Case study: an antibody against a charged helical surface of SYF2

Helices that display long, flexible, charged side chains are awkward ground for an antibody. Arginine, lysine, glutamate, aspartate and histidine lie close together, so a charge that suits one neighbor may repel the next, and there is little greasy surface to bury. The target was the pre-mRNA-splicing factor SYF2, possibly a single domain of it, and the binder was an antibody Fv with a heavy chain (HC) and a light chain (LC). Structures and outcomes alike were computed: what follows are predicted changes in binding, not measured ones.

Target sequence: MDDAPKSAVELAMARLKKKDADEGVTDHPLSADQKNEIAEVRKTYAARLAQEEILYKSRMQGSVDYDERQKFEENYRRDVERLTHERDRKIEKIHAS

Starting antibody, HC and LC: VH: QVQLQHSGGGLEQPGGSLRISCAASGFIFSLYDMSWVRQAPGKGLQWVSTIRISSSTIHYADSVRGRFTVSRDTSKNMVYLQMNSLRVEDTALYYCVKDADALEFWGQGTLVTVSS VL: DIQMTQSPATLSVSPGETVTLSCRASQSVDDDLAWYRHKAGQAPMILVSGAKFLHSGAPARFSGSGYGTEFTLTITSLQSEDFAVYYCLQDYYWPWTFGQGTKVEVK

Backbone model:
Amino acid sequence: MDDAPKSAVELAMARLKKKDADEGVTDHPLSADQKNEIAEVRKTYAARLAQEEILYKSRMQGSVDYDERQKFEENYRRDVERLTHERDRKIEKIHAS
Amino acid sequence: QVQLQHSGGGLEQPGGSLRISCAASGFIFSLYDMSWVRQAPGKGLQWVSTIRISSSTIHYADSVRGRFTVSRDTSKNMVYLQMNSLRVEDTALYYCVKDADALEFWGQGTLVTVSS
Amino acid sequence: DIQMTQSPATLSVSPGETVTLSCRASQSVDDDLAWYRHKAGQAPMILVSGAKFLHSGAPARFSGSGYGTEFTLTITSLQSEDFAVYYCLQDYYWPWTFGQGTKVEVK
Repeated sequence: MDDAPKSAVELAMARLKKKDADEGVTDHPLSADQKNEIAEVRKTYAARLAQEEILYKSRMQGSVDYDERQKFEENYRRDVERLTHERDRKIEKIHAS
Repeated sequence: QVQLQHSGGGLEQPGGSLRISCAASGFIFSLYDMSWVRQAPGKGLQWVSTIRISSSTIHYADSVRGRFTVSRDTSKNMVYLQMNSLRVEDTALYYCVKDADALEFWGQGTLVTVSS
Repeated sequence: DIQMTQSPATLSVSPGETVTLSCRASQSVDDDLAWYRHKAGQAPMILVSGAKFLHSGAPARFSGSGYGTEFTLTITSLQSEDFAVYYCLQDYYWPWTFGQGTKVEVK
């Protein structure tokens, strides 16, 4: 069978295809295991956030002191921000694995 | 309020076995990983083991792998560390830790002494 | 394993001073860095996680910063309970590793 040399255009096209493959950015779809892990992280943090909200509302309902209520609000806001960051970081790591 | 109650510490000889445990309360136990951290006399903190929520994923420090086994009982809110083939260098204060992607809350620890 | 190096090893200061503690990782741990205060005879207490997130039980005078390999903990207006040993922990890569600690002692 004839192995005729490739034209300059064909070699350039092969180089472009190789370059795209080497750059492989964003062509790593999530595996079934990765999707399951992300779902578990989301479920766990939804439950943790719900628990924090319940505790916050209970503390606010049992308090009449202005300064104490301000502290409960600030702590709740920080806890929500922290838990949200933890969730997003865990999901980010799963995407990169 | 979060509480981690330790039990089971004591004195053992090299080559011996000991189980230490930690009772958790004040949080939804099944939502958190649990970790063990130890501190040898005059030394810093050393991570020992982490058991994930699923209990199917467990990590150990190299110095204890094959000798220590961590387990958890979700129905009793308990974490256990089974320590076999004990060595003098295992002498330490052992902390049970509530783990939320950080070592968030620590028990007071239980002392394990390994001495001939 | 990722080596965590804390500096200084010991810091002698007076109450009311502002101090900065340093922690360096041997390779990037992104922002997966936590700080702990450990007073003798007590359990360690988390101060900061995710490099910068102050935990609700930690005093507001603590703040953390950093990303990658270089991290700092700043204590403003140091109080008597702040004379303790401070540890950093990376939880990016197994095995998790602590720094060797910085002892903050009264001058």

Residues are numbered sequentially along each chain shown. The starting antibody was the first baseline. In its modelled complex, HC L31 packed against target A47 and R48, and HC D101 formed a salt bridge, a close pairing of opposite charges, with target R89. On LC, D32 paired with target R89 and K93, D31 hydrogen-bonded to H85, and F53 lay over E81, R82 and H85. Each variant below was compared with the baseline of its moment.

The first variant carried Y to E at position 32 of HC, in CDR-H1. It was predicted to bind much more weakly, and the baseline stood. Y32 had packed on target R48, whereas E32 could not be placed with confidence. Opposite charge alone might have seemed to suit an arginine, so the likelier loss is the broad aromatic face.

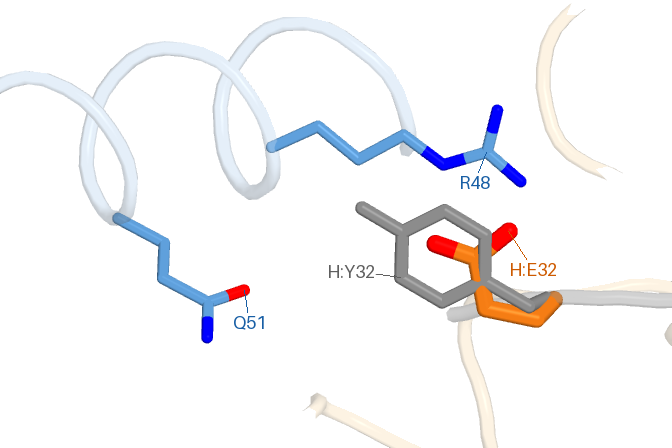
HC Y to E at position 32, laid onto the earlier design's pose, near target R48 and Q51; the old side chain is gray, the new one orange and the target blue. The close-ups each come from a single predicted structure, whose polar contacts are dashed; the description keeps to bonds found in a majority of the models.

Another variant combined D to E at position 33 of HC (CDR-H1) with H to S at 55 and S to T at 56 of LC (CDR-L2). The predicted effect was negative, and the baseline was kept. H55 had packed on target R82; D33 had made slight contact with R48 and K90, and S56 with N75 and D79. No reliable placement emerged for the new residues. Serine offers less surface than histidine to cover R82, which may have contributed, but the three mutations cannot be separated.

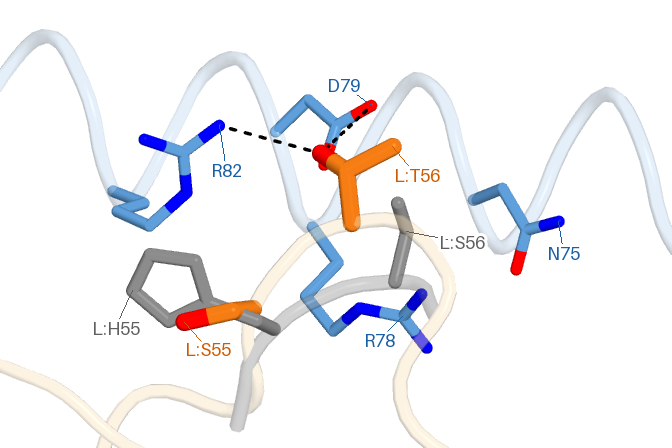
LC S to T at position 56 and H to S at 55, with target N75, R78, D79 and R82.

A single mutation followed: S to G at position 49 of LC, a framework residue beside the binding loops. This variant was predicted to bind more weakly, so S49 stayed. The serine had only grazed target R82 and E86, and the glycine's position was uncertain. Glycine has no side chain to offer, so even this small polar contact may have mattered.

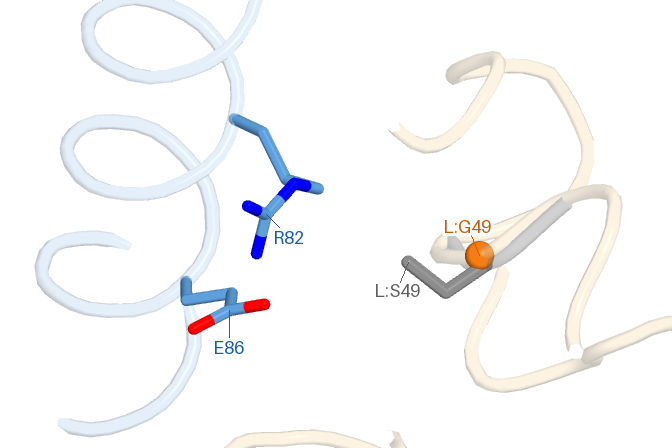
LC S to G at position 49, laid onto the earlier design's pose, near target R82 and E86.

Three mutations then came together: L to Y at position 31 of HC (CDR-H1), D to W at 101 of HC (CDR-H3) and S to E at 49 of LC. The predicted effect was strongly negative, and none was adopted. L31 had packed on target A47 and R48 and made a backbone hydrogen bond to R48, while D101 had paired with R89 and rested on K90. The new contacts could not be resolved. Tryptophan cannot replace aspartate's negative charge beside those basic residues, a plausible part of the loss, though not an isolated one.

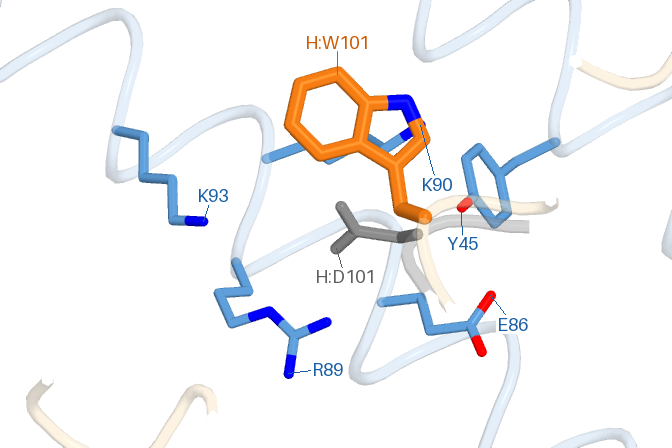
HC D to W at position 101, laid onto the earlier design's pose, near target Y45, E86, R89, K90 and K93.

The following variant had E to D at position 104 of HC (CDR-H3) and H to E at 55 of LC. It was predicted to bind far more weakly, leaving the baseline unchanged. E104 had touched target R82 lightly, and H55 had packed on the same arginine. An acid at 55 might be expected to suit R82, so the old contacts do not explain the result, and the new ones were too uncertain to help.

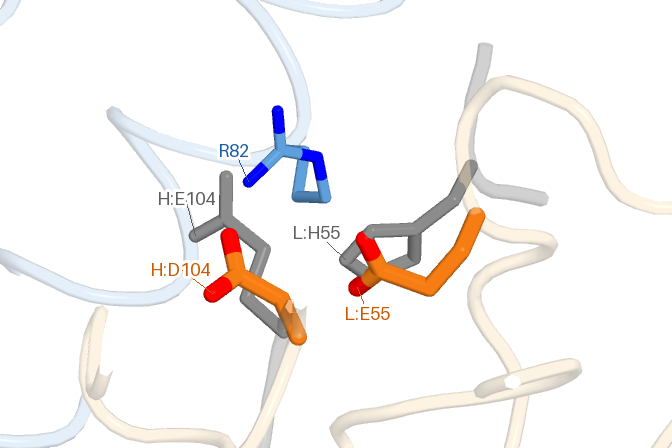
LC H to E at position 55 and HC E to D at 104, near target R82.

V to I at position 29 of LC, in CDR-L1, was tried alone. This variant was predicted to bind more tightly and became the new baseline. Neither side chain steadily touched the target, and HC L31 even lost its packing on target R48, though it kept A47. The gain is therefore not visible in the contacts; isoleucine's slightly larger greasy side chain may have supported the loop from within.

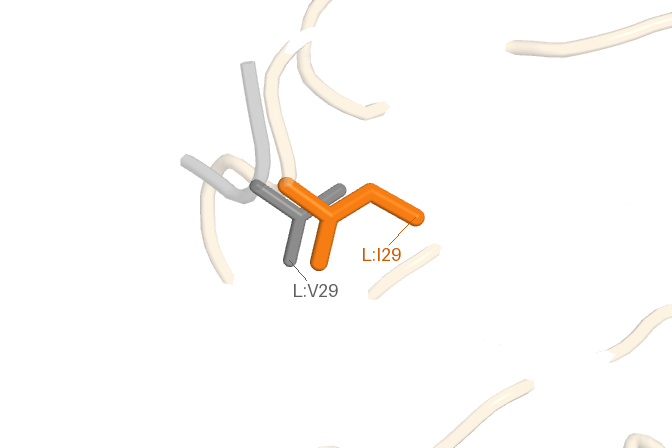
LC V to I at position 29, with no target residue close enough to be drawn.

On that baseline, a variant joined Y to F at position 32 and A to E at 100 of HC, the latter in CDR-H3, with Y to K at 93 of LC (CDR-L3). The predicted effect was positive, and all three were carried forward. F32 kept the packing on target R48. Where A100 had made only faint contact, E100 formed a salt bridge with R82, packed on R48, L83 and E86, and made backbone hydrogen bonds to R48 and K90. It also brought its negative charge near that of E86, as did HC E104. LC position 93 had no steady target contact before or after. The new pairing with R82 is a reasonable source of the gain, but the mutations were not tested apart.

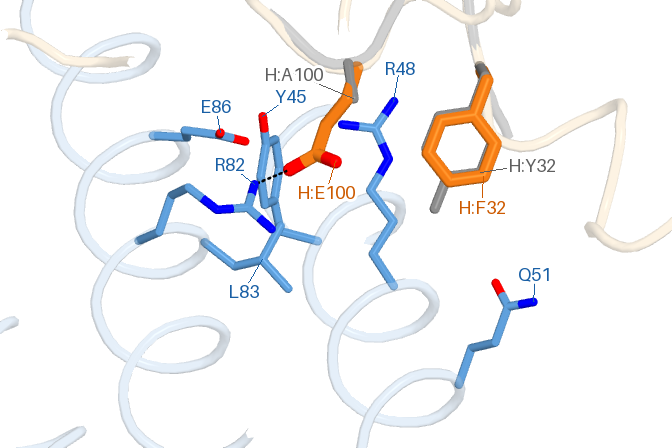
HC A to E at position 100 and Y to F at 32, with target Y45, R48, Q51, R82, L83 and E86.

D to Y at position 91 of LC, also in CDR-L3, came by itself. It was predicted to improve binding and was adopted. The contacts do not say why: D91 had made a backbone hydrogen bond to target K93, while Y91 only brushed that lysine, and LC S56 lost a hydrogen bond to D79.

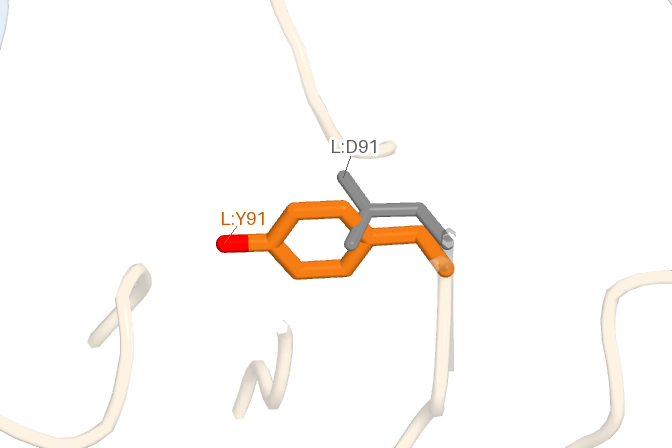
LC D to Y at position 91, with no target residue close enough to be drawn.

At position 55 of LC, H was changed to W. The predicted effect was close to nil, so H55 remained in the baseline. Both side chains packed on target R82. Each offers a flat aromatic ring to the arginine, which may be why the larger one brought no clear advantage.

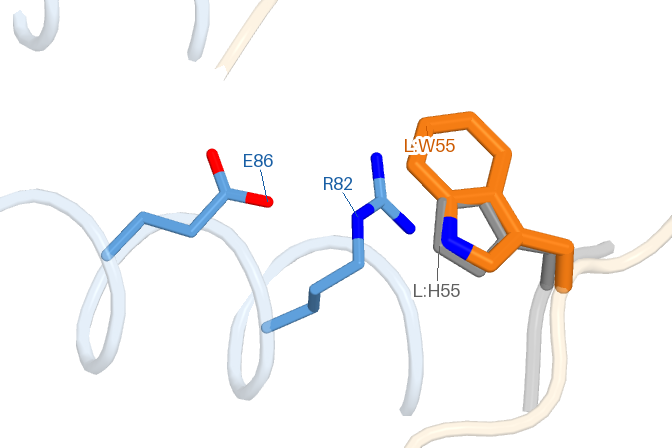
LC H to W at position 55, near target R82 and E86.

Then came D to Q at position 30 and D to N at 31 of LC, both in CDR-L1, with S to H at 49. Predicted binding fell sharply, and the baseline was retained. Both aspartates had formed salt bridges with target R89; D30 also packed on it, and D31 hydrogen-bonded to H85. The replacements had no dependable pose. Glutamine and asparagine are polar but uncharged, so the lost attraction to R89 probably hurt, although S49H was changed at the same time.

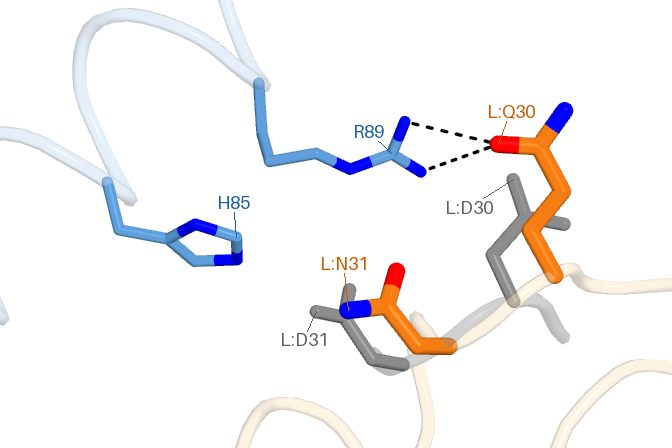
LC D to N at position 31 and D to Q at 30, near target H85 and R89.

S to K at position 56 of LC was examined alone. It left predicted binding about level with the baseline, which was not replaced. S56 had packed on target N75. K56 instead formed salt bridges with E52 and D79, packed on D79 and came near the like charge of R59, while LC Y91 regained a backbone hydrogen bond to K93. Repulsion from R59 may have offset some of the new attraction.

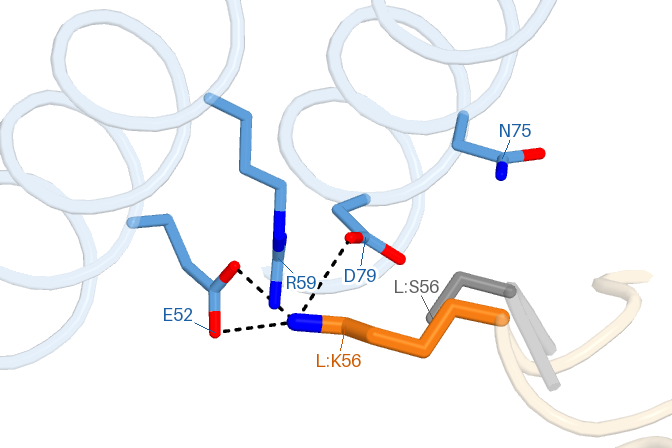
LC S to K at position 56, with target E52, R59, N75 and D79.

The neighboring pair F to M at position 53 and S to F at 56 of LC, both in CDR-L2, made up the next variant. It was predicted to bind much more weakly and was set aside. F53 had covered target E81, R82 and H85; M53 kept E81 and H85 but lost R82. F56 packed on R78 instead of N75. Elsewhere, HC L31 regained R48 while E100 lost L83. Losing the aromatic ring over R82 may have been costly, but the pair leaves the blame shared.

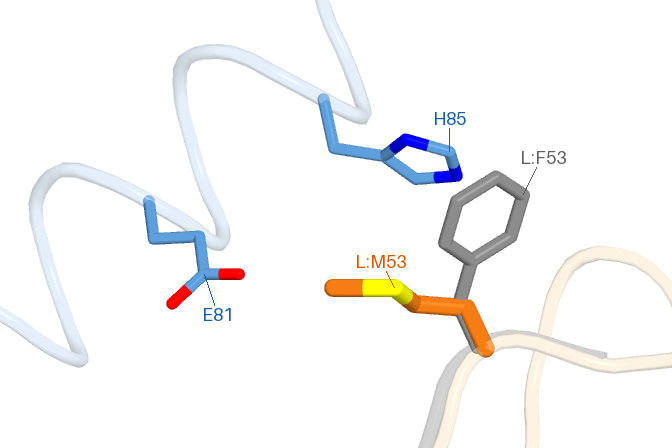
LC F to M at position 53, the old binder laid onto the new pose, near target E81 and H85.

A further variant held L to F at position 31 of HC, D to E at 31 of LC and F to A at 53 of LC. The predicted effect was strongly negative, and the baseline stayed. HC L31 had packed on target A47 with a backbone hydrogen bond to R48, LC D31 had engaged H85 and R89, and F53 had covered E81, R82 and H85. None of the replacements could be placed reliably. Alanine is far too small to cover what phenylalanine covered, a likely contributor among three.

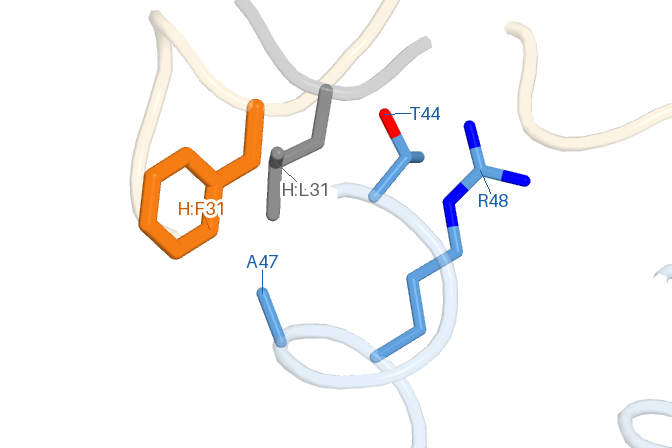
HC L to F at position 31, near target T44, A47 and R48.

Position 31 of HC changed again, L to S, together with D to E at 99 of HC (CDR-H3) and F to H at 53 of LC. This variant was predicted to bind far more weakly, and no mutation was kept. S31 lost the packing on target A47 and the backbone hydrogen bond, merely grazing R48. H53 still packed on E81, R82 and H85. D99 had only grazed R48, and E99 had no steady contact; HC E100 lost its packing on L83 and E86. Serine's small, polar side chain is a poor substitute for leucine against A47, which may explain part of the drop.

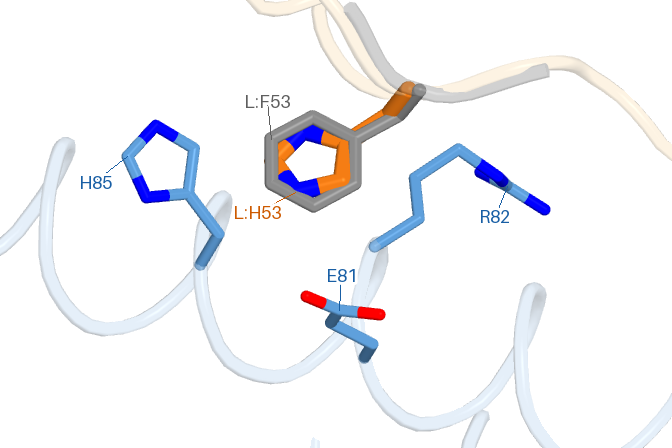
LC F to H at position 53, with target E81, R82 and H85.

Next, R to S at position 52 of HC (CDR-H2) was paired with Y to D at 92 of LC (CDR-L3). The variant was predicted to bind more tightly, and both mutations entered the baseline. Y92 had lightly touched target R89 and K93; D92 formed salt bridges with both and a backbone hydrogen bond to K93. A negative charge between two positive ones is the natural explanation. HC position 52 had no steady contact in either version, though its share cannot be ruled out.

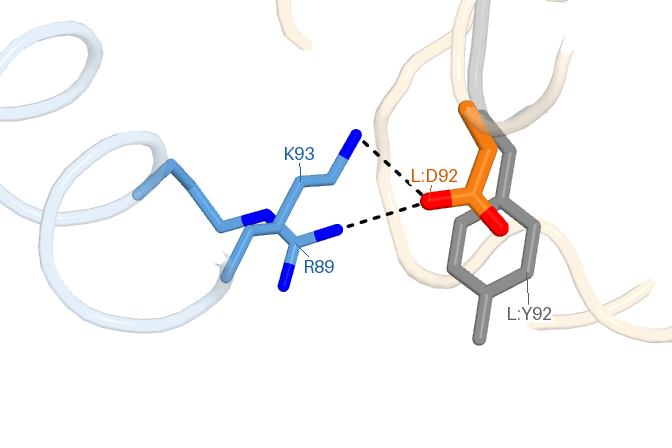
LC Y to D at position 92, near target R89 and K93.

F to V at position 53 of LC was tested alone. Predicted binding dropped severely, and F53 was retained. Valine packed only on target R82, giving up E81 and H85. LC D30 lost its packing on R89, and D92 its backbone hydrogen bond to K93. New contacts appeared, including a backbone hydrogen bond from HC I28 to Q51, packing of LC L54 on R78 and a hydrogen bond from S56 to D79, yet they did not compensate. Valine is smaller and has no ring, so it probably covered this patch poorly.

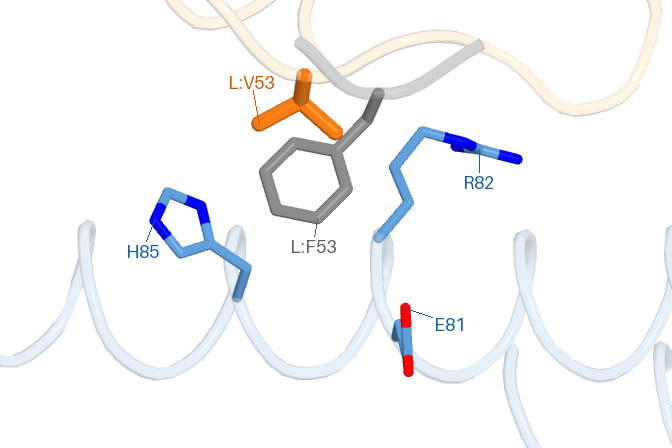
LC F to V at position 53, with target E81, R82 and H85.

A variant with D to K at position 32 and F to Y at 53 of LC was also modelled. The predicted effect was strongly negative, and the baseline held. Y53 kept all the packing of F53 and added a hydrogen bond to target H85. K32, however, lost the salt bridges of D32 with R89 and K93 and only brushed R89; LC D92 also lost its pairing with R89. Placing a positive charge among positive ones is the likelier fault, though Y53 was not tested alone.

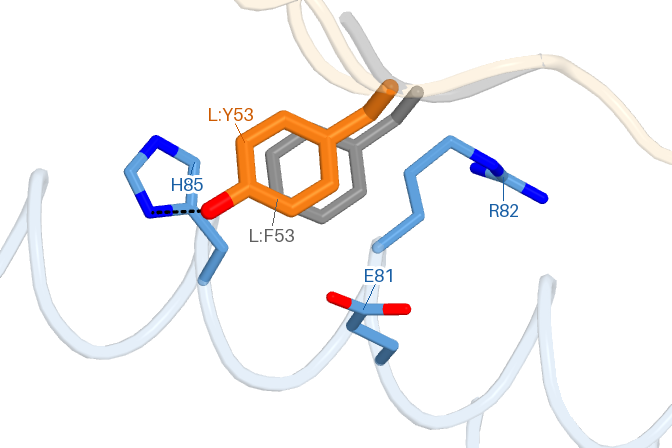
LC F to Y at position 53, with target E81, R82 and H85.

The overall best was therefore the baseline carrying Y32F, R52S and A100E on HC with V29I, D91Y, Y92D and Y93K on LC. It was predicted to bind far more tightly than the starting antibody.

Final design, HC and LC: VH: QVQLQHSGGGLEQPGGSLRISCAASGFIFSLFDMSWVRQAPGKGLQWVSTISISSSTIHYADSVRGRFTVSRDTSKNMVYLQMNSLRVEDTALYYCVKDEDALEFWGQGTLVTVSS VL: DIQMTQSPATLSVSPGETVTLSCRASQSIDDDLAWYRHKAGQAPMILVSGAKFLHSGAPARFSGSGYGTEFTLTITSLQSEDFAVYYCLQYDKWPWTFGQGTKVEVK

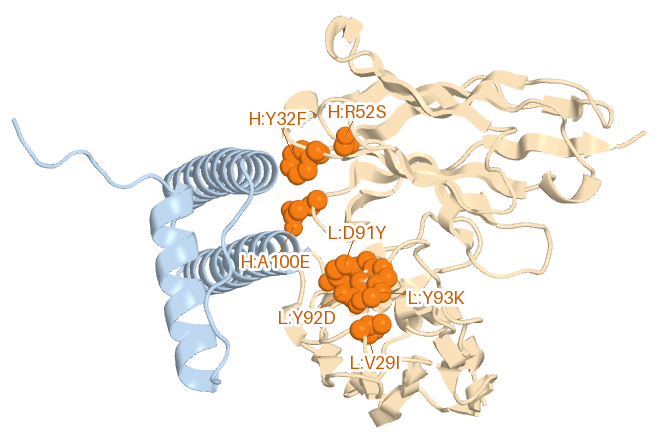
The whole final complex, with the target pale blue, the binder pale orange and the side chains that differ from the start shown as orange spheres.

For this target, the predictions favor negative charge on LC facing the basic cluster of R89 and K93. D30, D31, D32 and D92 supplied it in the final model. Variants that neutralized, lengthened or reversed the first three were all predicted to be much weaker, though always alongside other mutations. On HC, E100 paired with R82 and D101 with K90; the evidence for each also came from combined changes.

Charge was not enough by itself. The predictions favor a large aromatic at LC 53, lying over E81, R82 and H85: valine alone was strongly unfavorable, and methionine, alanine and histidine appeared only in much weaker combinations, leaving tyrosine unresolved. HC 32 seems to want an aromatic against R48, with phenylalanine acceptable and glutamate strongly disfavored. Leucine at HC 31 is the safest choice against A47, since tyrosine, phenylalanine and serine all featured in much weaker variants, none tested alone.

Some positions were more forgiving. LC 55 accepted histidine or tryptophan against R82, and LC 56 accepted serine or lysine. LC S49 is best left alone, because even glycine was predicted to weaken binding. The main things to avoid are positive charge facing R89 and K93, and small side chains where a broad ring covers R82. The gains from V29I and D91Y are a reminder that direct contacts do not account for everything.